# Side-chain swaps in a minibinder against a Longispora DUF4232 protein

The target is a DUF4232 domain-containing protein from Longispora, and the sequence used may represent only one domain. The site consists of several beta strands and the loops around them. The binder is a 63-residue miniprotein.

Target sequence: MLVGAFYACSDPSSPKKTGAVKTTASTPDAVPSTASPSAPAPSGTPSPVPGQGAVTPCTDDEISVTVRTDRDPVPSAAFLRIFIKIKNTSARTCSRDLGADAQEAQIKQGEKRIWSSDDCNALHGTNVVSLAPNTDGQEFFTDWNTTSSSPSTCKEGRALVEQGSYQVFGRLGTKMSAPANFRVS

Starting binder: DNRFLAYYPELGQGMAGPYRIEGDKIIFFINDNLSIEVDLEEFLSAPDSVEKEGYIFLKEYLQ

Folding the sequences together gives this model.
Amino acid sequence: MLVGAFYACSDPSSPKKTGAVKTTASTPDAVPSTASPSAPAPSGTPSPVPGQGAVTPCTDDEISVTVRTDRDPVPSAAFLRIFIKIKNTSARTCSRDLGADAQEAQIKQGEKRIWSSDDCNALHGTNVVSLAPNTDGQEFFTDWNTTSSSPSTCKEGRALVEQGSYQVFGRLGTKMSAPANFRVS
Amino acid sequence: DNRFLAYYPELGQGMAGPYRIEGDKIIFFINDNLSIEVDLEEFLSAPDSVEKEGYIFLKEYLQ
């Protein structure tokens, strides 16, 4: 599992995993045999559920997507942690895919796209969940190392961005957050 | 703030959320429908993280 190392590899948290001990975290197989609660009810009995029967997808107007950074400014060549928070702002329970395929963090300078979490070794996955109303939402994060990217620049040597002011956006499917401003120093 | 950081490798995601310590357990609130309990002594005695139910809860980033 390399995801954890990627997220923290350049920090003082480069703990030599000599004692990684090979704990068997790589076999999380206990759950897949359990019936998925997201599976539709057995279709043979589509009883009208009292109240909010079938869960339908959340619209973009029913979802709040907000973005923030863990610090401002971020020093050049350090890591910036970007949080995307997703909240159902409606009065009904609705479903939405919150998986990695649906999420993206984008960094821009003016109209120029500087970096995207979808570039290169992007994480993949789907995760359709039911979102209850009136909750604090769910928060996800990804890390940025102050380099630029494009879909075709995944080779070694992606350039550090220049010092200055930038904006980050979070995306969930077709819904885009307002920008959060930050600086690279 | 009582917030945790965790990785969920099956969904390829890092996530954050609230936690509470109640008695001898720490409770991580993953989403509206799911919380995960870990024995507090087990969590405190782990070197870096505790894996449970596919989530890897990071010890040194509790806020």

The binder's second strand pairs with the target strand carrying Glu139, Phe140 and Phe141, while its first strand lies against target Phe83 and Phe141. Nothing here is measured in the lab, as both the structures and the effects are computed. All swaps are in the binder, and each round is built on and compared with the best design so far.

## The second and third strands

Round 1 combines G14S and A16M in the second strand. Gly14 makes a backbone hydrogen bond with target Phe141, and Ala16 makes one with target Glu139 while resting against Phe83. With both swaps, binding would probably be compromised. The variant has no reliable placement on the target. Larger side chains may obstruct strand pairing, but neither swap is isolated, and both are dropped.

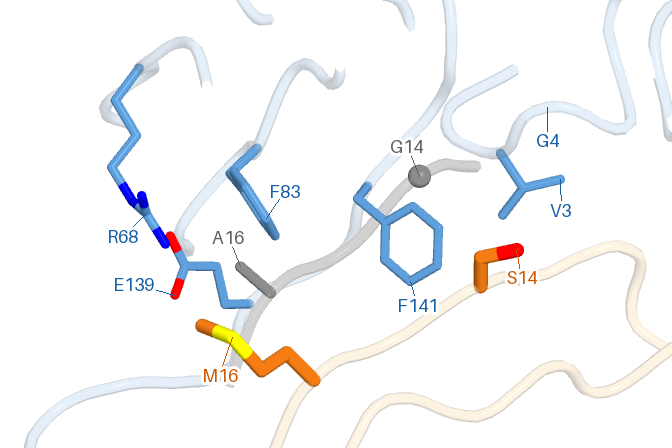
G14S and A16M with target residues including Phe83, Glu139 and Phe141; in close-ups, old side chains are gray, new ones orange and target residues blue. Here and below, any dashes link polar atoms that lie close in one sampled model; the description keeps to bonds found in a majority of the models.

Round 2 combines P9H and M15L. Pro9, in a loop, has no consistent target contact, while Met15 lies against target Phe140. The variant is predicted to associate more readily, and it becomes the best design so far. Leu15 keeps the Phe140 contact, His9 gains none, and the binder shifts so that its Leu11 leaves target Asn127. Leucine may offer a less flexible hydrophobic partner, or the loop may benefit from losing proline, but the two effects cannot be separated.

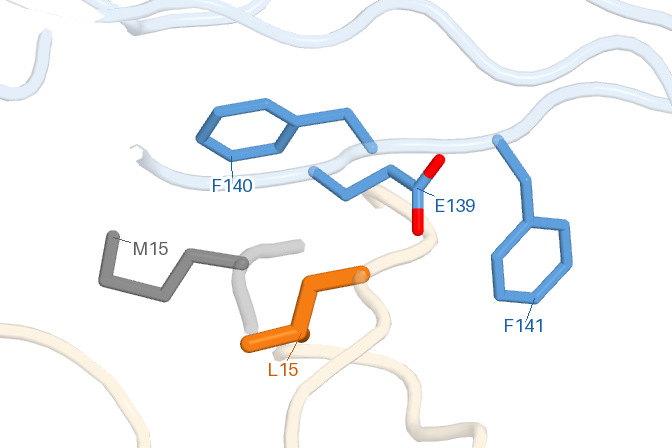
M15L beside target Glu139, Phe140 and Phe141.

Round 3 makes I27V at a third-strand position with no steady hold on the target. The swap brings no appreciable shift in predicted binding and is not kept. Val27 also makes no lasting contact. The binder moves and its Leu11 loses contact with target Gly125, at no evident cost.

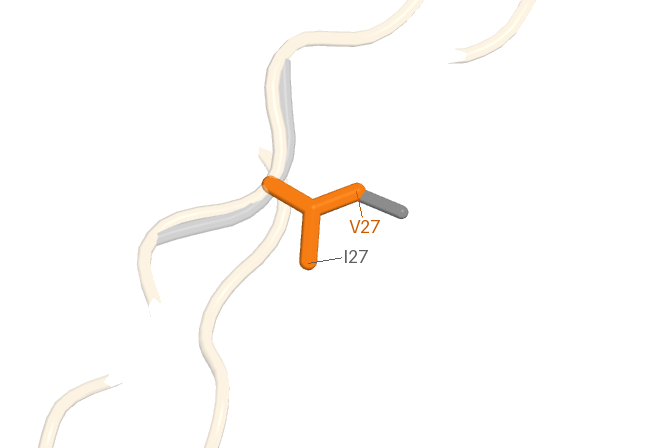
I27V, with the old binder superposed on the new pose and no target residue near enough to draw.

Round 4 combines L15I and A16I. Leu15 touches target Phe140, and Ala16 touches Phe83 and pairs with Glu139. These swaps would probably weaken binding severely, and they are discarded. No dependable complex emerges. Two adjacent beta-branched side chains may crowd the paired strands, although either could be responsible alone.

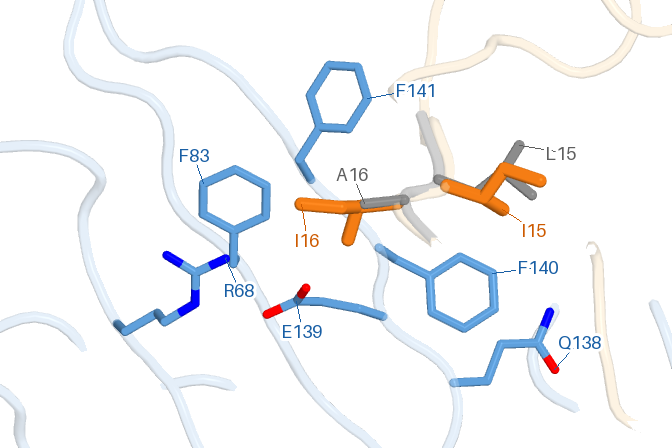
L15I and A16I laid onto the earlier pose, near target Phe83 and Gln138 to Phe141.

Round 5 tests I27L, again replacing an isoleucine that does not engage the target. The variant is expected to associate about as readily, so Ile27 stays. The pose shifts, but Leu27 finds no stable partner. Together with round 3, this suggests that the position tolerates modest changes in aliphatic shape.

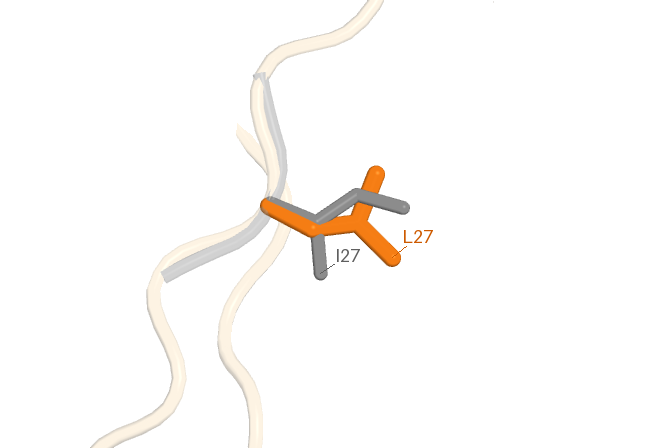
I27L, with the old binder superposed on the new pose and no target residue within drawing range.

Round 6 makes G14T, at the glycine whose backbone bonds to target Phe141. Introducing it gives a large decline in predicted binding, and it is rejected. The binder has no credible docked position. This single swap implicates position 14 directly, probably because a side chain there keeps the two backbones apart.

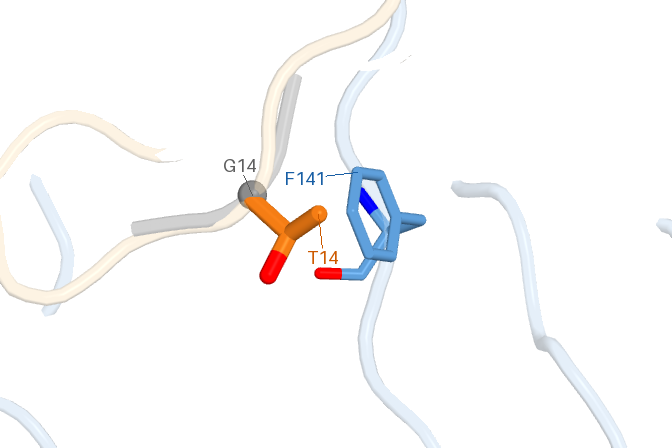
G14T laid onto the earlier pose, beside target Phe141.

Round 7 makes F29Y in the third strand, where Phe29 has no persistent target contact. Binding would probably be about unchanged, and the swap is set aside. The binder shifts, but the added hydroxyl finds no regular partner on the target.

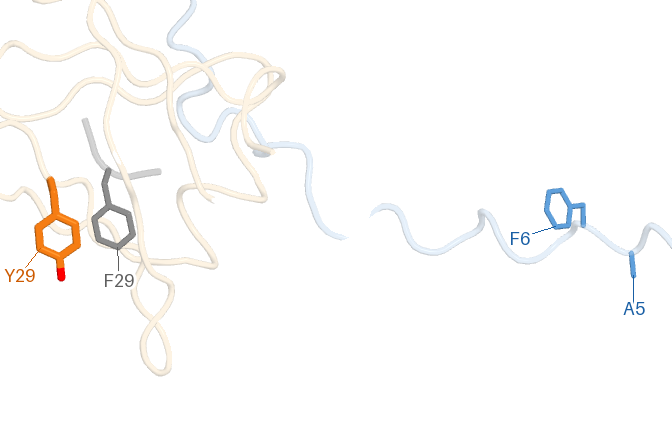
F29Y with target Ala5 and Phe6.

## The hairpin loop and the strand contacts

Round 8 makes E10K in the loop between the first two strands, where Glu10 forms no steady target contact. The variant is predicted to associate more readily and becomes the best design so far. Lys10 has no steady contact either, and in the shifted pose binder Leu15 eases away from target Phe140. The contacts do not explain the gain. The charge reversal might alter longer-range electrostatics or the loop's shape.

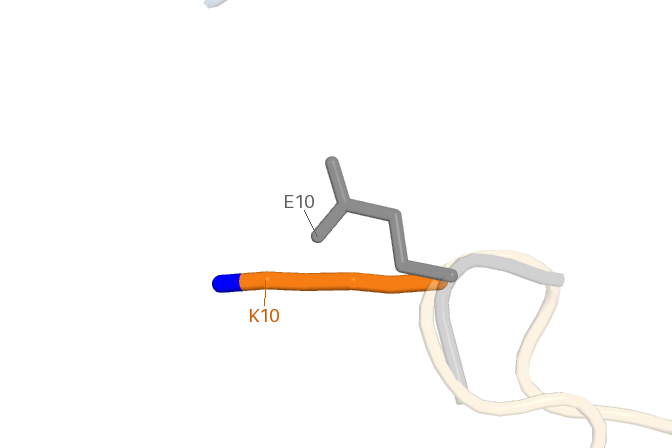
E10K, with the old binder superposed on the new pose and no target residue close enough to show.

Round 9 makes N31L in the third strand, where Asn31 only grazes target Gln138. The result is no real shift in predicted binding, so Asn31 remains. Leu31 sits more fully against Gln138 as the pose adjusts, but a hydrophobic group may gain little from this polar partner.

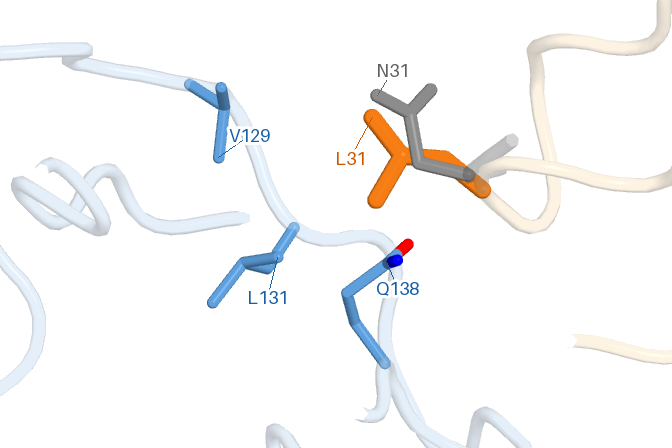
N31L near target Val129, Leu131 and Gln138.

Round 10 makes Y7W in the first strand, where binder Tyr7 rests on target Phe141. The swap would probably compromise binding and is not retained. Trp7 keeps Phe141 and reaches target Ser14, while the shifted binder also brings Leu15 against target Phe140 and Ala16 against Glu139. These added contacts do not account for the decline, though the larger ring may force a less favorable seating.

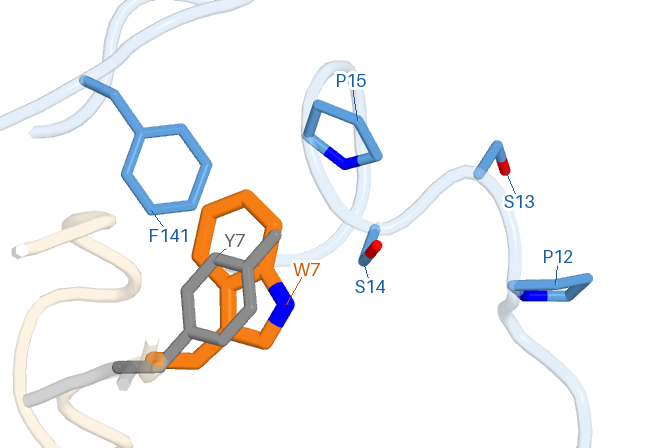
Y7W with target Pro12 to Pro15 and Phe141.

Round 11 makes L15Y. At this stage Leu15 only brushes target Glu139, Phe140 and Phe141. The variant is expected to associate far less readily and is dropped. Tyr15 does lie against Phe140, but the binder adopts a different pose. A position that accepts methionine and leucine may be unable to fit a rigid aromatic ring in the original arrangement.

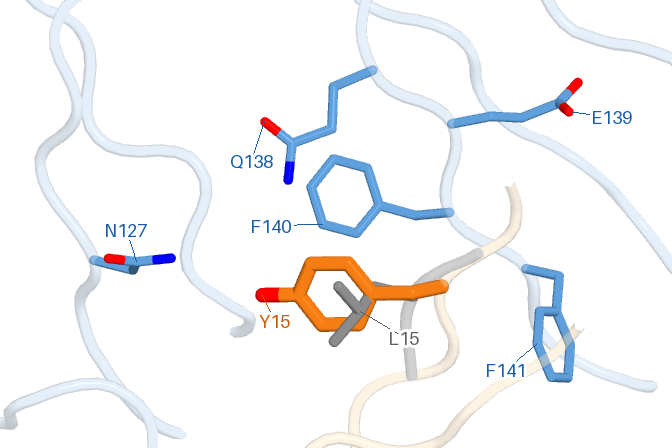
L15Y near target Asn127 and Gln138 to Phe141.

## The C-terminal segment and the second strand

Round 12 makes Y61F in a loop near the C terminus, where Tyr61 makes marginal contact with target Arg81. Removing the hydroxyl leaves predicted binding about the same, and the swap is not kept. The pose shifts and Phe61 has no steady contact, suggesting that the touch on Arg81 contributes little.

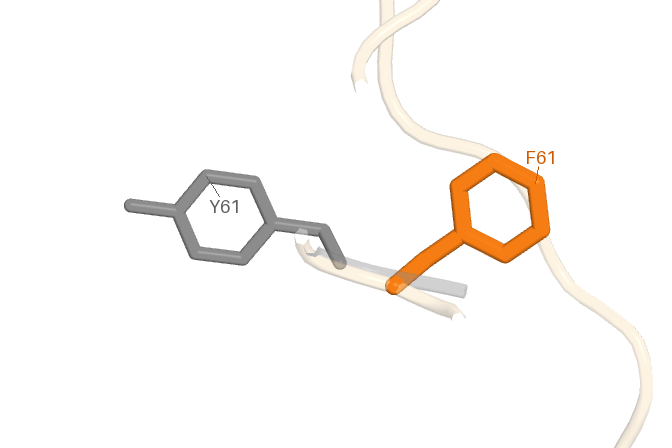
Y61F, with the old binder superposed on the new pose and no target residue near enough to appear.

Round 13 makes I56T in the sixth strand, where Ile56 has no regular target partner. Binding would probably improve, and the variant becomes the best design so far. The pose shifts, but Thr56 has no regular partner either, so direct contacts offer no explanation. Threonine retains the beta branching that suits a strand while adding polarity, and may act through the binder's own structure.

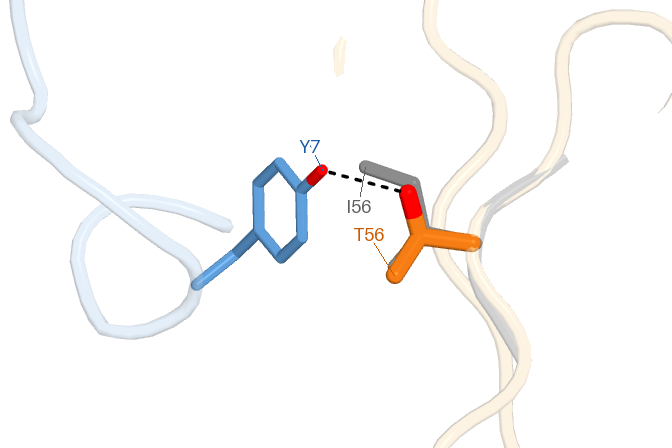
I56T, with the old binder superposed on the new pose and target Tyr7 drawn.

Round 14 makes G14W at the glycine paired with target Phe141. The variant is predicted to associate far less readily and is rejected. As with both earlier variants at this position, no trustworthy pose results. Failure with small and large side chains alike suggests that there is room only for glycine.

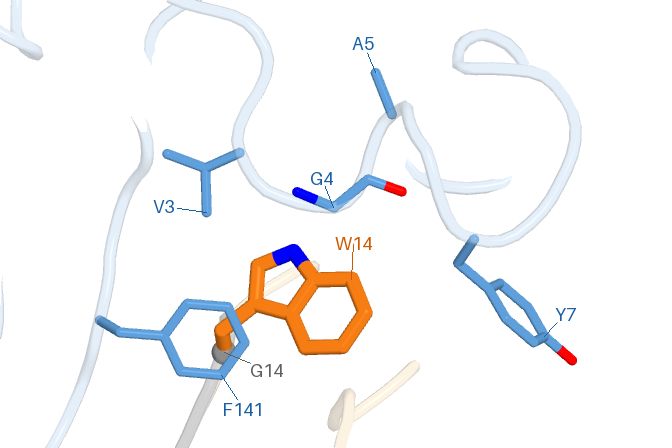
G14W laid onto the earlier pose, near target Val3 to Ala5, Tyr7 and Phe141.

Round 15 makes G12W at the start of the second strand, where Gly12 lightly touches target Ser13 and Leu123. Introducing it gives a decline in predicted binding, so Gly12 stays. Trp12 only skims Leu123. The ring gains no substantial packing, and losing glycine may strain the adjoining turn.

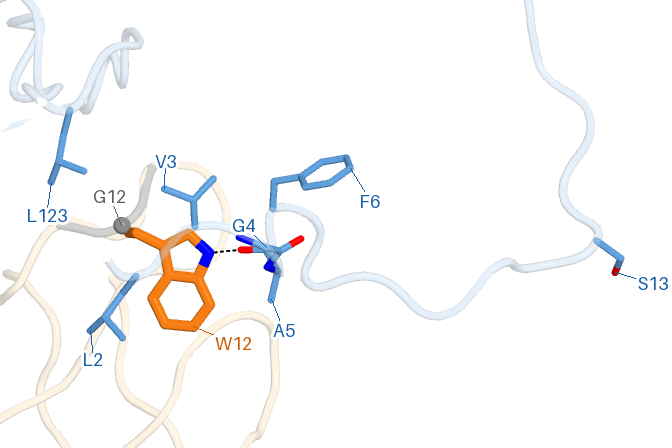
G12W with target Leu2 to Phe6, Ser13 and Leu123.

## The resulting interface

The best design overall comes from round 13 and carries P9H, E10K, M15L and I56T. It is predicted to bind far better than the starting design, with a confidently modelled interface.

Final binder: DNRFLAYYHKLGQGLAGPYRIEGDKIIFFINDNLSIEVDLEEFLSAPDSVEKEGYTFLKEYLQ

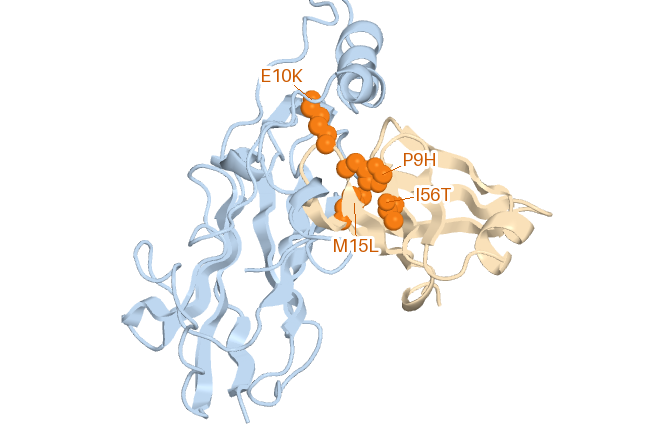
The whole final complex, with the target pale blue, the binder pale orange and side chains that differ from the start as orange spheres.

The predictions favor a binder strand that pairs closely with the target, with Gly14 bonded to target Phe141 and Ala16 to target Glu139. Position 14 appears to need glycine. Position 15 suits a nonaromatic hydrophobic side chain such as leucine, which lies on target Phe140 in the final model. Alanine is the safer choice at position 16, against target Phe83, although larger residues are tested only alongside other swaps.

Around this strand, binder Leu5 covers target Phe83 and Phe141, and binder Tyr7 meets target Tyr7 and Phe141. Binder Arg3 forms a salt bridge with target Glu139, Leu11 rests on target Gly99 and Gly125, and Gln13 and Asp32 hydrogen bond to the target backbone at Leu98 and Ala132, respectively. Of these supporting positions, only 7 is varied, and there tyrosine is preferred to tryptophan.

Outside the direct contacts, the predictions favor Lys10 and Thr56, with His9 supported only together with Leu15, and are indifferent to the swaps tried at 27, 29, 31 and 61. They argue against adding a side chain at 14, tyrosine at 15, or tryptophan at 7 or 12.